# A nanobody against a Bacteroidota nuclear transport factor 2 family protein

The starting design was a 124-residue nanobody, modelled with CDR2, CDR3 and part of its framework against a nuclear transport factor 2 family protein from Bacteroidota.

Target sequence, possibly a single domain: MTTLKENVHTLNNLIISHDTLKAMELFYAHDVQMQENEDSPRQGKEACIEHEKMILDLFDLDYILIDQAINEAGNVVFSEWEMNFTNKETGKSSKRIQVSVQHWHEGLIESEKFYYNRSPKKM

Starting nanobody: QVQLVESGGGLVQAGGSLKVSCAASGRSFSSGFMAWFRQAPGKEREFVSGISRSGRTFYADSVKGRFTISRDNTKNTVSLQMDSLKPEDTAVYYCAAVNPDDLFDLTASEFDYWGQGTQVTVSS

Here is the predicted structure of the unmutated complex.
């Protein structure tokens, strides 16, 4: 039997190793809901994977795990990540700290919500 | 500042074609990441297509193979050619822009400049 802690360890390693598409394939429920801050949620594993493919086409991404808390009784995982973006077109790099809150059920992620600050932008 | 004005919306029958255009004014159109979003009644604004400063194109899965985005830096326009239209393509289409250095995702909240939208209606 694979425990929540063991699944989360495998998930973390895939993310750190630049294999977020495989992480999503293995651990997202078919009907997963994914949400960025207060944006409209993205519904479904296929939609989430296709969006991630576009992001990976735009950026090189590196993830550093800062801290993580696992509520095994509630099947909830809180993860704090440093994300390092390198824009493939411009070569510019930047950092973002985000928190992910995941609700798990029977070894799969049913929902994930990301929390992070955005900076104001001008053209 | 960039100002964006869409045109070319209208009524078209299913299977038909329509081209929407976005005229940009103000500073530096050629340096922006440009995108089309759409909003159907009762739904949230969703990404349709984007084009980078260098001309690299991006498409939502629902429109791949049917829609073509292009930009003309001499006329400061970005266009979306929509072929094989379906009733589910009915929406207000919005042009959007962001400085590529500030782009981190292809969601509406990442875009700083927006047009007022143009209605596209596809009848069955």
């Amino acid at each position: 039997m694979t425990t929540l802690k063991e699944n989360v360890h495998t998930l973390n390693n895939l993310i750190i190793s630049h294999d977020t598409l495989k992480a999503m394939e293995l651990f997202y429920a078919h009907d997963v809901q994914m949400q960025e801050n207060e944006d409209s949620p993205r519904q479904g594993k296929e939609a989430c994977i296709e969006h991630e493919k576009m992001i990976l086409d735009l950026f090189d991404l590196d993830y550093i795990l800062i801290d993580q808390a696992i509520n095994e009784a509630g099947n909830v995982v809180f993860s704090e990540w440093e994300m390092n973006f390198t824009n493939k077109e411009t070569g510019k790099s930047s950092k973002r700290i985000q928190v992910s809150v995941q609700h798990w059920h029977e070894g799969l992620i049913e929902s994930e919500k990301f929390y992070y600050n955005r900076s104001p932008k001008k053209m | 500042q960039v100002q964006l004005v869409e045109s070319g919306g209208g009524l078209v029958q299913a299977g038909g074609s329509l081209k929407v255009s976005c005229a940009a004014s103000g500073r530096s159109f050629s340096s922006g990441f440009m995108a089309w979003f759409r909003q159907a009644p009762g739904k949230e604004r969703e990404f349709v297509s984007g084009i980078s400063r260098s001309g690299r194109t991006f498409y939502a899965d629902s429109v791949k193979g049917r829609f073509t985005i292009s930009r003309d830096n001499t006329k400061n326009t970005v266009s979306l050619q929509m072929d094989s239209l379906k009733p589910e393509d009915t929406a207000v289409y919005y042009c959007a822009a962001v400085n590529p250095d500030d782009l981190f995702d292809l969601t509406a909240s990442e875009f700083d400049y927006w047009g007022q939208g143009t209605q596209v209606t596809v009848s069955s």

Numbering is sequential along each chain, with no antibody scheme applied. The nanobody's F47, F58 and L106 lay against a target helix carrying M54, D57 and L58. CDR2 hydrogen-bonded to the target's loop residue E89, while CDR3 reached its strand residues F85 and S94 and its loop residues D39 and R118. All structures were computed, and every verdict on binding is a prediction from the modelled interface, with nothing measured.

Each variant was compared with the parent sequence, meaning the best design up to that point. Substitutions always refer to the nanobody.

## R56K and F104L

In CDR2, R56 formed a salt bridge with target D57, and in CDR3, F104 rested on target F85 and S94. The variant was predicted to be helpful and became the parent sequence. K56 now packed against D57, and L104 against F85 and the target's R96. Leucine may fit this strand surface more comfortably than a rigid ring, although either substitution could have supplied the gain.

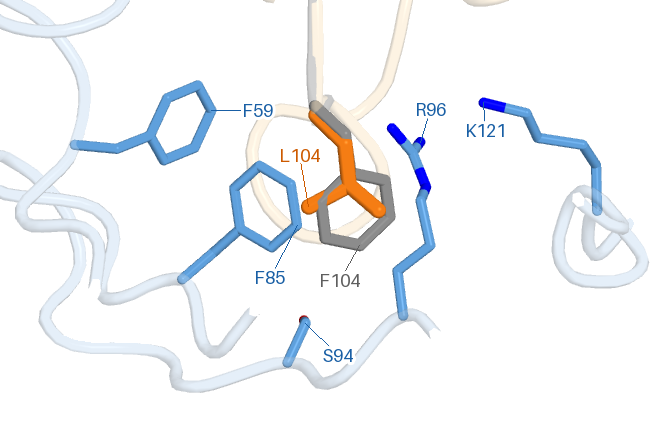
F104L near target F85, S94 and R96, with the old side chain gray, the new one orange and target residues blue. Only one of the repeated predictions is pictured each time, with dashes for its possible hydrogen bonds; the text goes by what most predictions agree on, which may be fewer bonds.

## F58L and D101N

F58 in CDR2 covered the target helix at M54, D57 and L58, while D101 in CDR3 leaned on target K92. Together the substitutions were predicted to be harmful. The new leucine reached only the target's L58, though N101 added a hydrogen bond to target T90. Reduced coverage of the helix, or the loss of a negative charge near K92, may have outweighed that bond.

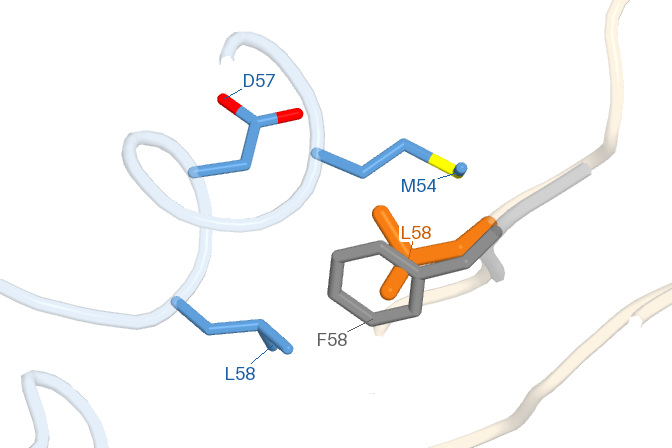
F58L beside target M54, D57 and L58.

## S54Y and L103I

S54 in CDR2 hydrogen-bonded to target E89, and L103 in CDR3 only grazed target F59. The prediction was that this pair would be very harmful. Y54 touched E89 without the hydrogen bonds, and I103 remained at the margin of F59. A bulky ring might crowd the loop, or isoleucine's branching near the backbone might strain CDR3, but the contacts did not settle the matter.

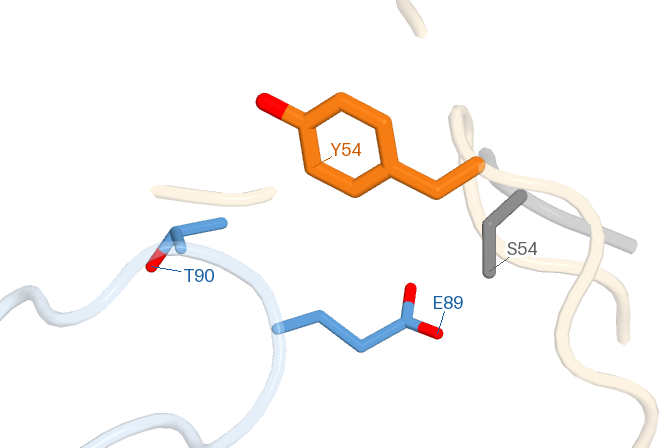
S54Y beside target E89 and T90.

## S54L and T107I

Both original residues were hydrogen-bond partners, S54 for target E89 and T107, in CDR3, for target D39. Replacing them was predicted to be helpful, and both substitutions entered the parent sequence. L54 packed on E89, I107 lay against target E36 and D39, and the nanobody's S109 gained a backbone hydrogen bond to D39. Exposed hydrogen bonds compete with water, so trading them for snug packing may have paid off. Evidently the serine's bonds to E89 were dispensable.

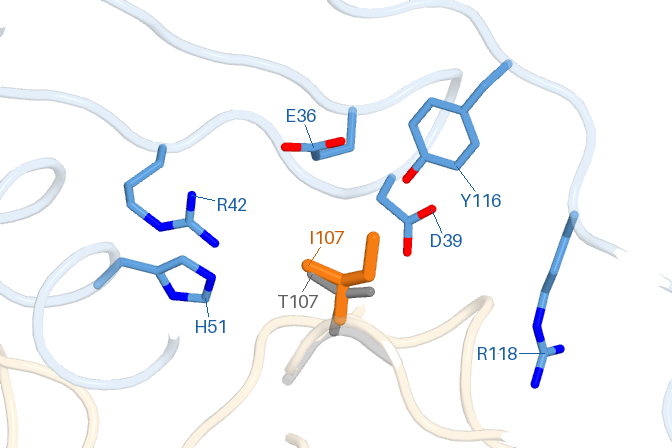
T107I among target residues including E36, D39 and R118.

## D102F and L106Y

Within CDR3, D102 made a backbone hydrogen bond to target K121, and L106 nestled against target M54, I55 and L58. This variant was predicted to be strongly harmful. The model could not place it with confidence, leaving no new contacts to interpret. Tyrosine may have been too large for the leucine's place on the helix, although D102F could equally have been responsible.

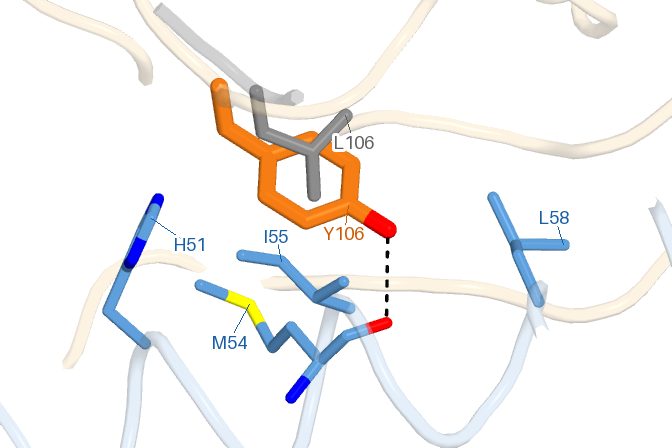
L106Y with target H51, M54, I55 and L58.

## L103I and Y113W

L103 lay just within reach of target F59, and Y113, at the end of CDR3, rested on target M123. Here the predicted effect was very harmful. The nanobody shifted, bringing I103 against target I55, F59, L61, M83 and F85, while W113 found no stable partner and the nanobody's L104 left F85. The extra hydrophobic contact apparently did not compensate for the rearrangement. Both variants containing L103I fared badly, casting suspicion on it without isolating it.

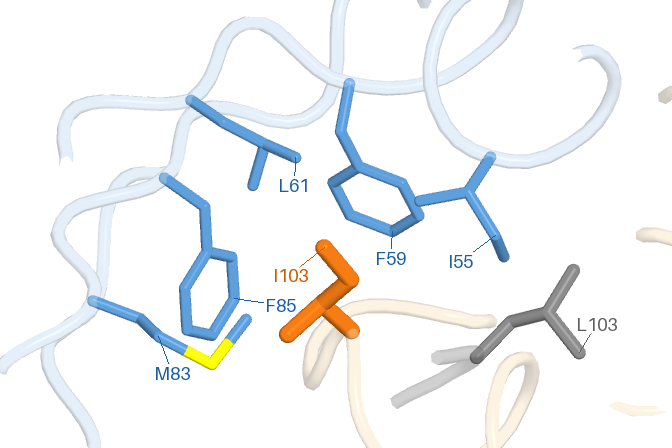
L103I near target I55, F59, L61, M83 and F85, with the old binder laid onto the new pose.

## L104P and E110S

L104 sat on target F85, S94 and R96. Further along CDR3, E110 formed salt bridges with target R96, R118 and K121. Changing both was predicted to be highly harmful. In the altered pose, P104 touched target F59 and S110 scarcely reached R118. Serine cannot balance that cluster of positive charges, and proline probably constrained the loop as well.

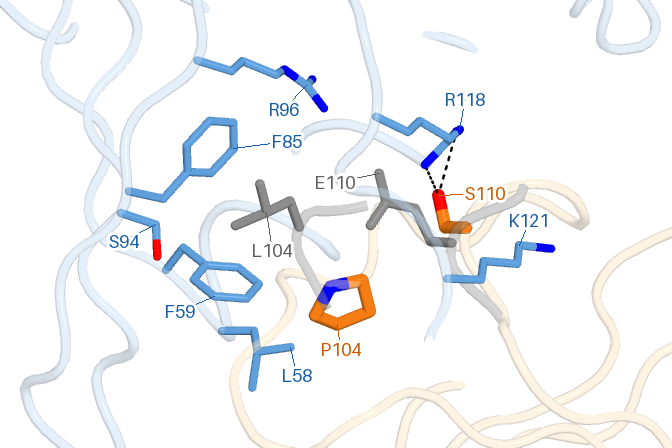
L104P and E110S with target F59, F85, R96, R118 and K121.

## L54R and V98M

L54 packed on target E89, whereas V98 in CDR3 had no lasting contact with the target. The variant was predicted to be very harmful. R54 made a backbone hydrogen bond to E89 but no salt bridge, and M98 stayed out of contact. Elsewhere, the nanobody's I107 and the backbone of S109 lost contacts with target D39, so the methionine may have disturbed CDR3 from within.

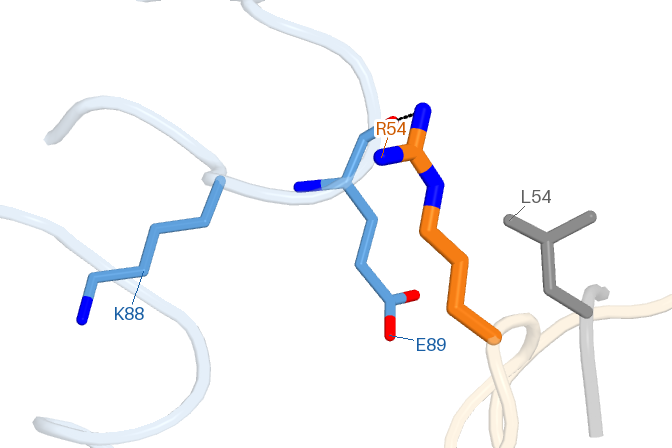
L54R beside target K88 and E89.

## L104Y and S109A

L104 occupied the strand surface at target F85, S94 and R96, and S109 in CDR3 hydrogen-bonded to target D39. A strongly harmful effect was predicted. The pose moved, Y104 settled against target R96 and Y116, and A109 lost its hold on the target. Removing the serine hydroxyl probably loosened the attachment to D39, while the larger ring may have displaced the loop.

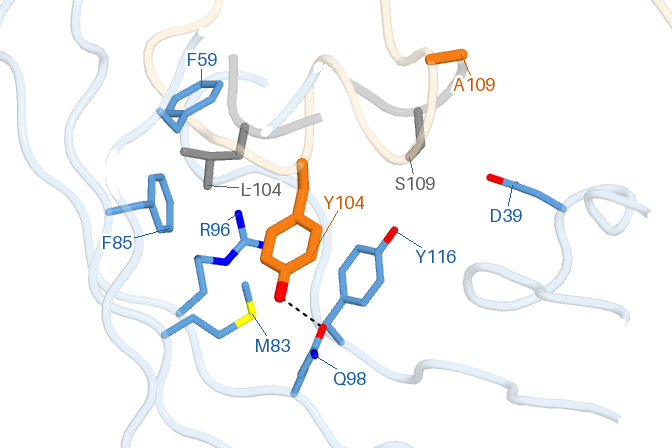
L104Y and S109A with target D39, F85, R96 and Y116.

## Y59H and E110Q

Y59 in CDR2 brushed target M54, and E110 paired with target R96, R118 and K121. These substitutions were predicted to be very harmful. The nanobody repositioned, with H59 making no consistent contact and Q110 hydrogen-bonding to target D39 and touching R118. Glutamine has nearly the shape of glutamate, so the result suggested that the charge mattered, though Y59H may have contributed.

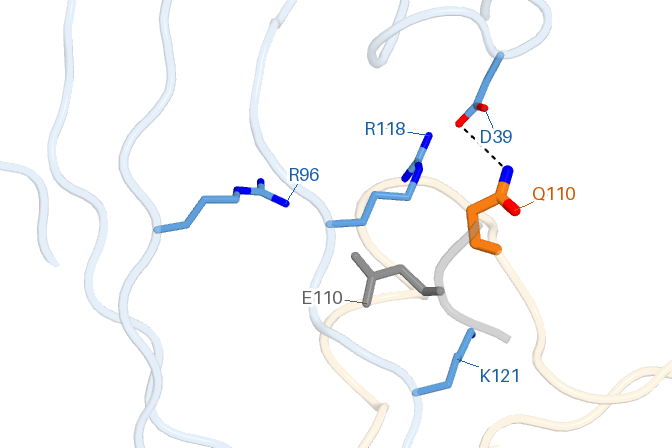
E110Q among target D39, R96, R118 and K121.

## S52T and F58L

In CDR2, S52 hydrogen-bonded to target E89 and F58 spanned target M54, D57 and L58. The pair was predicted to be harmless, with no clear gain, so the parent sequence stayed. T52 kept the hydrogen bond and added packing on E89, while the new leucine touched the target's M54 and L58. A ring at position 58 thus seemed dispensable here, although threonine may have offset a cost.

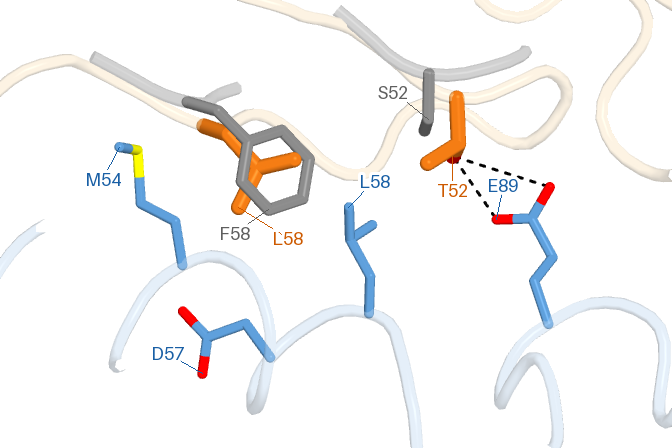
F58L and S52T with target M54, D57, L58 and E89.

## L104R and A108P

L104 contacted target F85, S94 and R96, and the backbone of A108 in CDR3 hydrogen-bonded to target D39. This variant too was predicted to be harmless, roughly matching the parent sequence without replacing it. R104 retained F85 and hydrogen-bonded to S94, while P108, which lacks a backbone NH, only skimmed D39. Arginine's flexible aliphatic stem may have stood in for leucine.

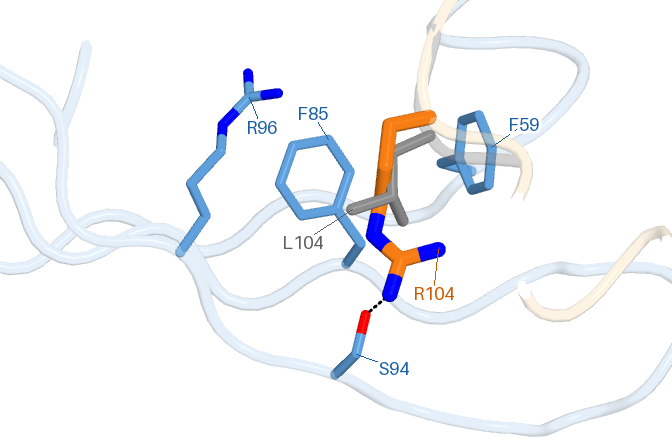
L104R near target F59, F85, S94 and R96.

## L104F and D105G

L104 lay on target F85, S94 and R96. Its neighbor D105 hydrogen-bonded to target H51, close to the like charge of target E36. The combination was predicted to be highly harmful. F104 touched target F59, M83, F85 and R96, G105 bonded to H51 through its backbone, and the nanobody's E110 lost its salt bridge to R96. Glycine removed a possible repulsion but may have made the loop too flexible, and the restored ring may have added to the cost.

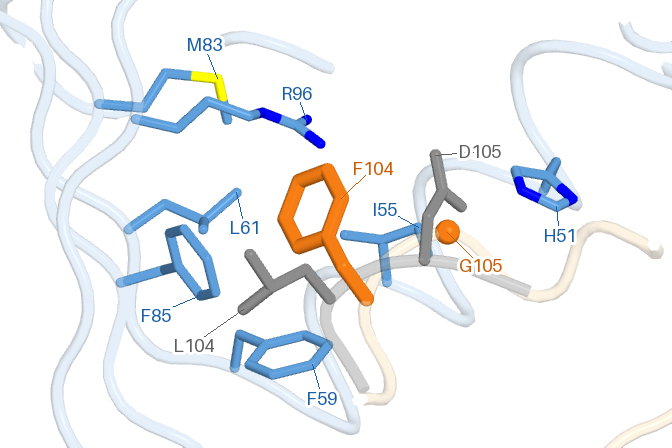
L104F and D105G with target H51, F59, M83, F85 and R96.

## D105G and D112L

D105 sat between target H51 and E36, and D112 in CDR3 touched target K121. The prediction was again very harmful. G105 made a backbone hydrogen bond to H51 and L112 packed on target P120, while the nanobody's F47 and K56 lost contacts with the target helix. With both D105G variants faring badly, the aspartate appeared useful despite its acidic neighbor, though it was never changed alone.

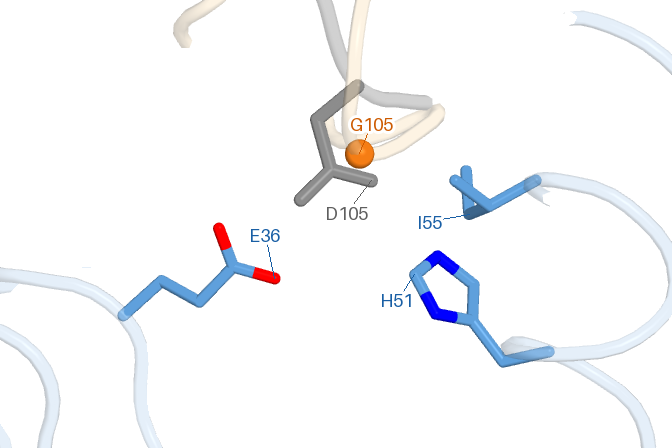
D105G near target E36, H51 and I55.

## L106Q and E110Y

L106 packed on target M54, I55 and L58, while E110 engaged target R96, R118 and K121. Substituting both was predicted to be severely harmful. The pose changed, leaving Q106 away from the helix and barely reaching K121, and Y110 against R118 and K121 without salt bridges. The variant had probably given up a hydrophobic anchor and an electrostatic one together.

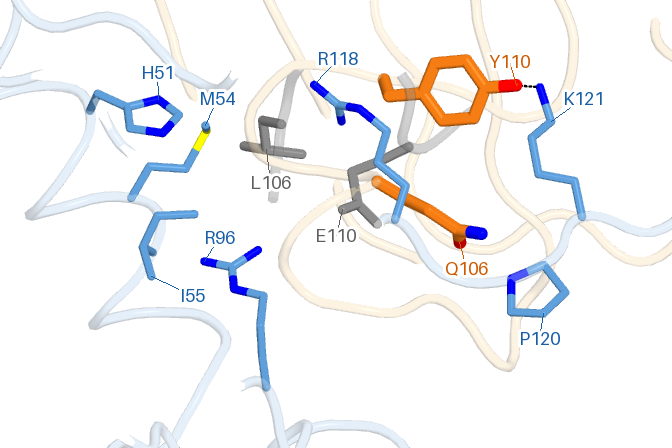
E110Y and L106Q with target M54, I55, R96, R118 and K121.

## S52E and D101F

S52 hydrogen-bonded to target E89, and D101 lightly touched target T90 and K92. This pairing was predicted to be very harmful. No reliable binding arrangement emerged, so any explanation is tentative. Glutamate would have brought a negative charge up to E89, and phenylalanine would have put a large hydrophobic group beside polar residues.

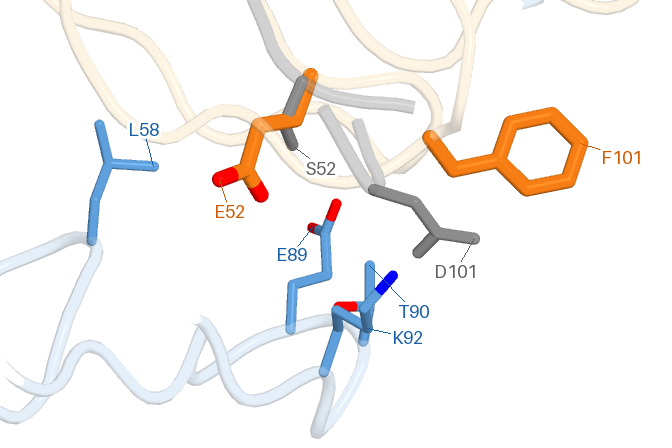
D101F and S52E near target E89, T90 and K92, with the variant laid onto the earlier design's pose.

## L104D and A108R

L104 covered target F85, S94 and R96, and A108 bonded through its backbone to target D39. Introducing the two charges was predicted to be strongly harmful. In a shifted pose, D104 formed a salt bridge with R96 but abandoned F85, R108 packed on target E36, and the nanobody's D105 lost target H51. The new ion pair seemed a poor exchange for the original packing and hydrogen bonds.

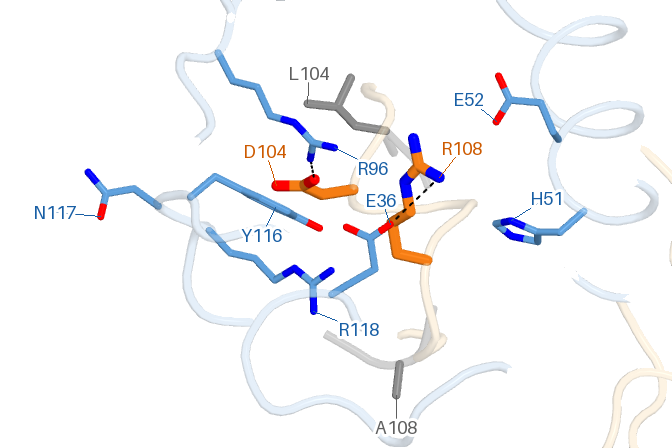
L104D and A108R with target E36, H51, R96 and R118.

## F58Y and L103M

F58 lay across target M54, D57 and L58, and L103 made only glancing contact with target F59. The variant was predicted to be helpful and became the parent sequence. Y58 kept the ring's packing and added a hydrogen bond to D57, while M103 reached the target's L58. Both plausibly improved the fit to the helix, but their contributions could not be separated.

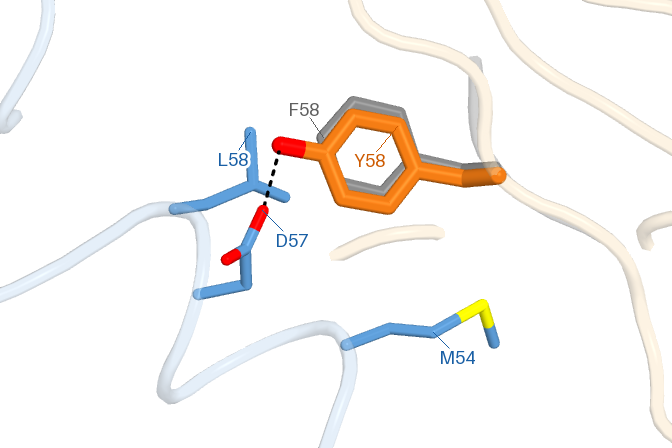
F58Y against target M54, D57 and L58.

## The resulting nanobody

The best design overall carried S54L, R56K, F58Y, L103M, F104L and T107I. It was predicted to bind far better than the starting design, with a confidently modelled interface.

Final nanobody: QVQLVESGGGLVQAGGSLKVSCAASGRSFSSGFMAWFRQAPGKEREFVSGISRLGKTYYADSVKGRFTISRDNTKNTVSLQMDSLKPEDTAVYYCAAVNPDDMLDLIASEFDYWGQGTQVTVSS

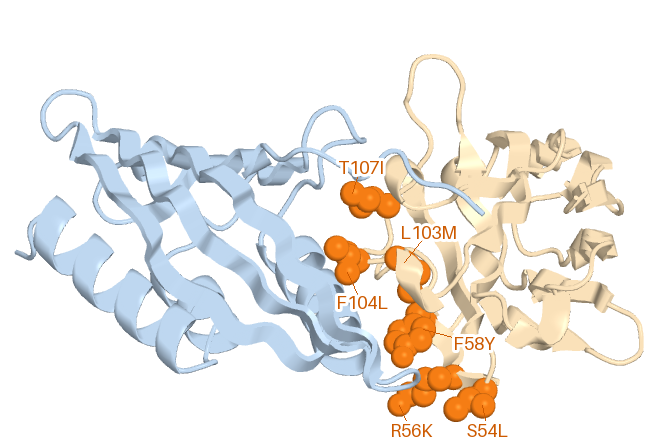
The whole final complex, with the target pale blue, the binder pale orange and side chains that differ from the start as orange spheres.

## What the target wants from a binder

Because substitutions came in pairs, these preferences are inferences. The predictions favored hydrophobic cover for the target helix at M54, I55 and L58, supplied by the nanobody's F47, Y58, M103 and L106, with K56 and the Y58 hydroxyl meeting target D57. On the strands, target F85 was best served by leucine at nanobody position 104, with arginine tolerated.

Around that core, the models favored a negative charge at nanobody position 110 for target R96 and R118, serine at 109 for target D39, and aspartate at 105 for target H51. The acidic target surfaces at E89 and at E36 and D39 accepted aliphatic packing from L54 and I107, along with a small hydroxyl-bearing residue at position 52.

The predictions argued against removing the charge of E110, replacing L106 with tyrosine or glutamine, or introducing glutamate at 52, tyrosine or arginine at 54, isoleucine at 103 or glycine at 105. Variants with a ring, proline or aspartate in place of L104 also fared poorly. Every variant that shifted the pose was predicted to be very harmful, whatever contacts it gained, and the favored substitutions were those that refined the existing fit.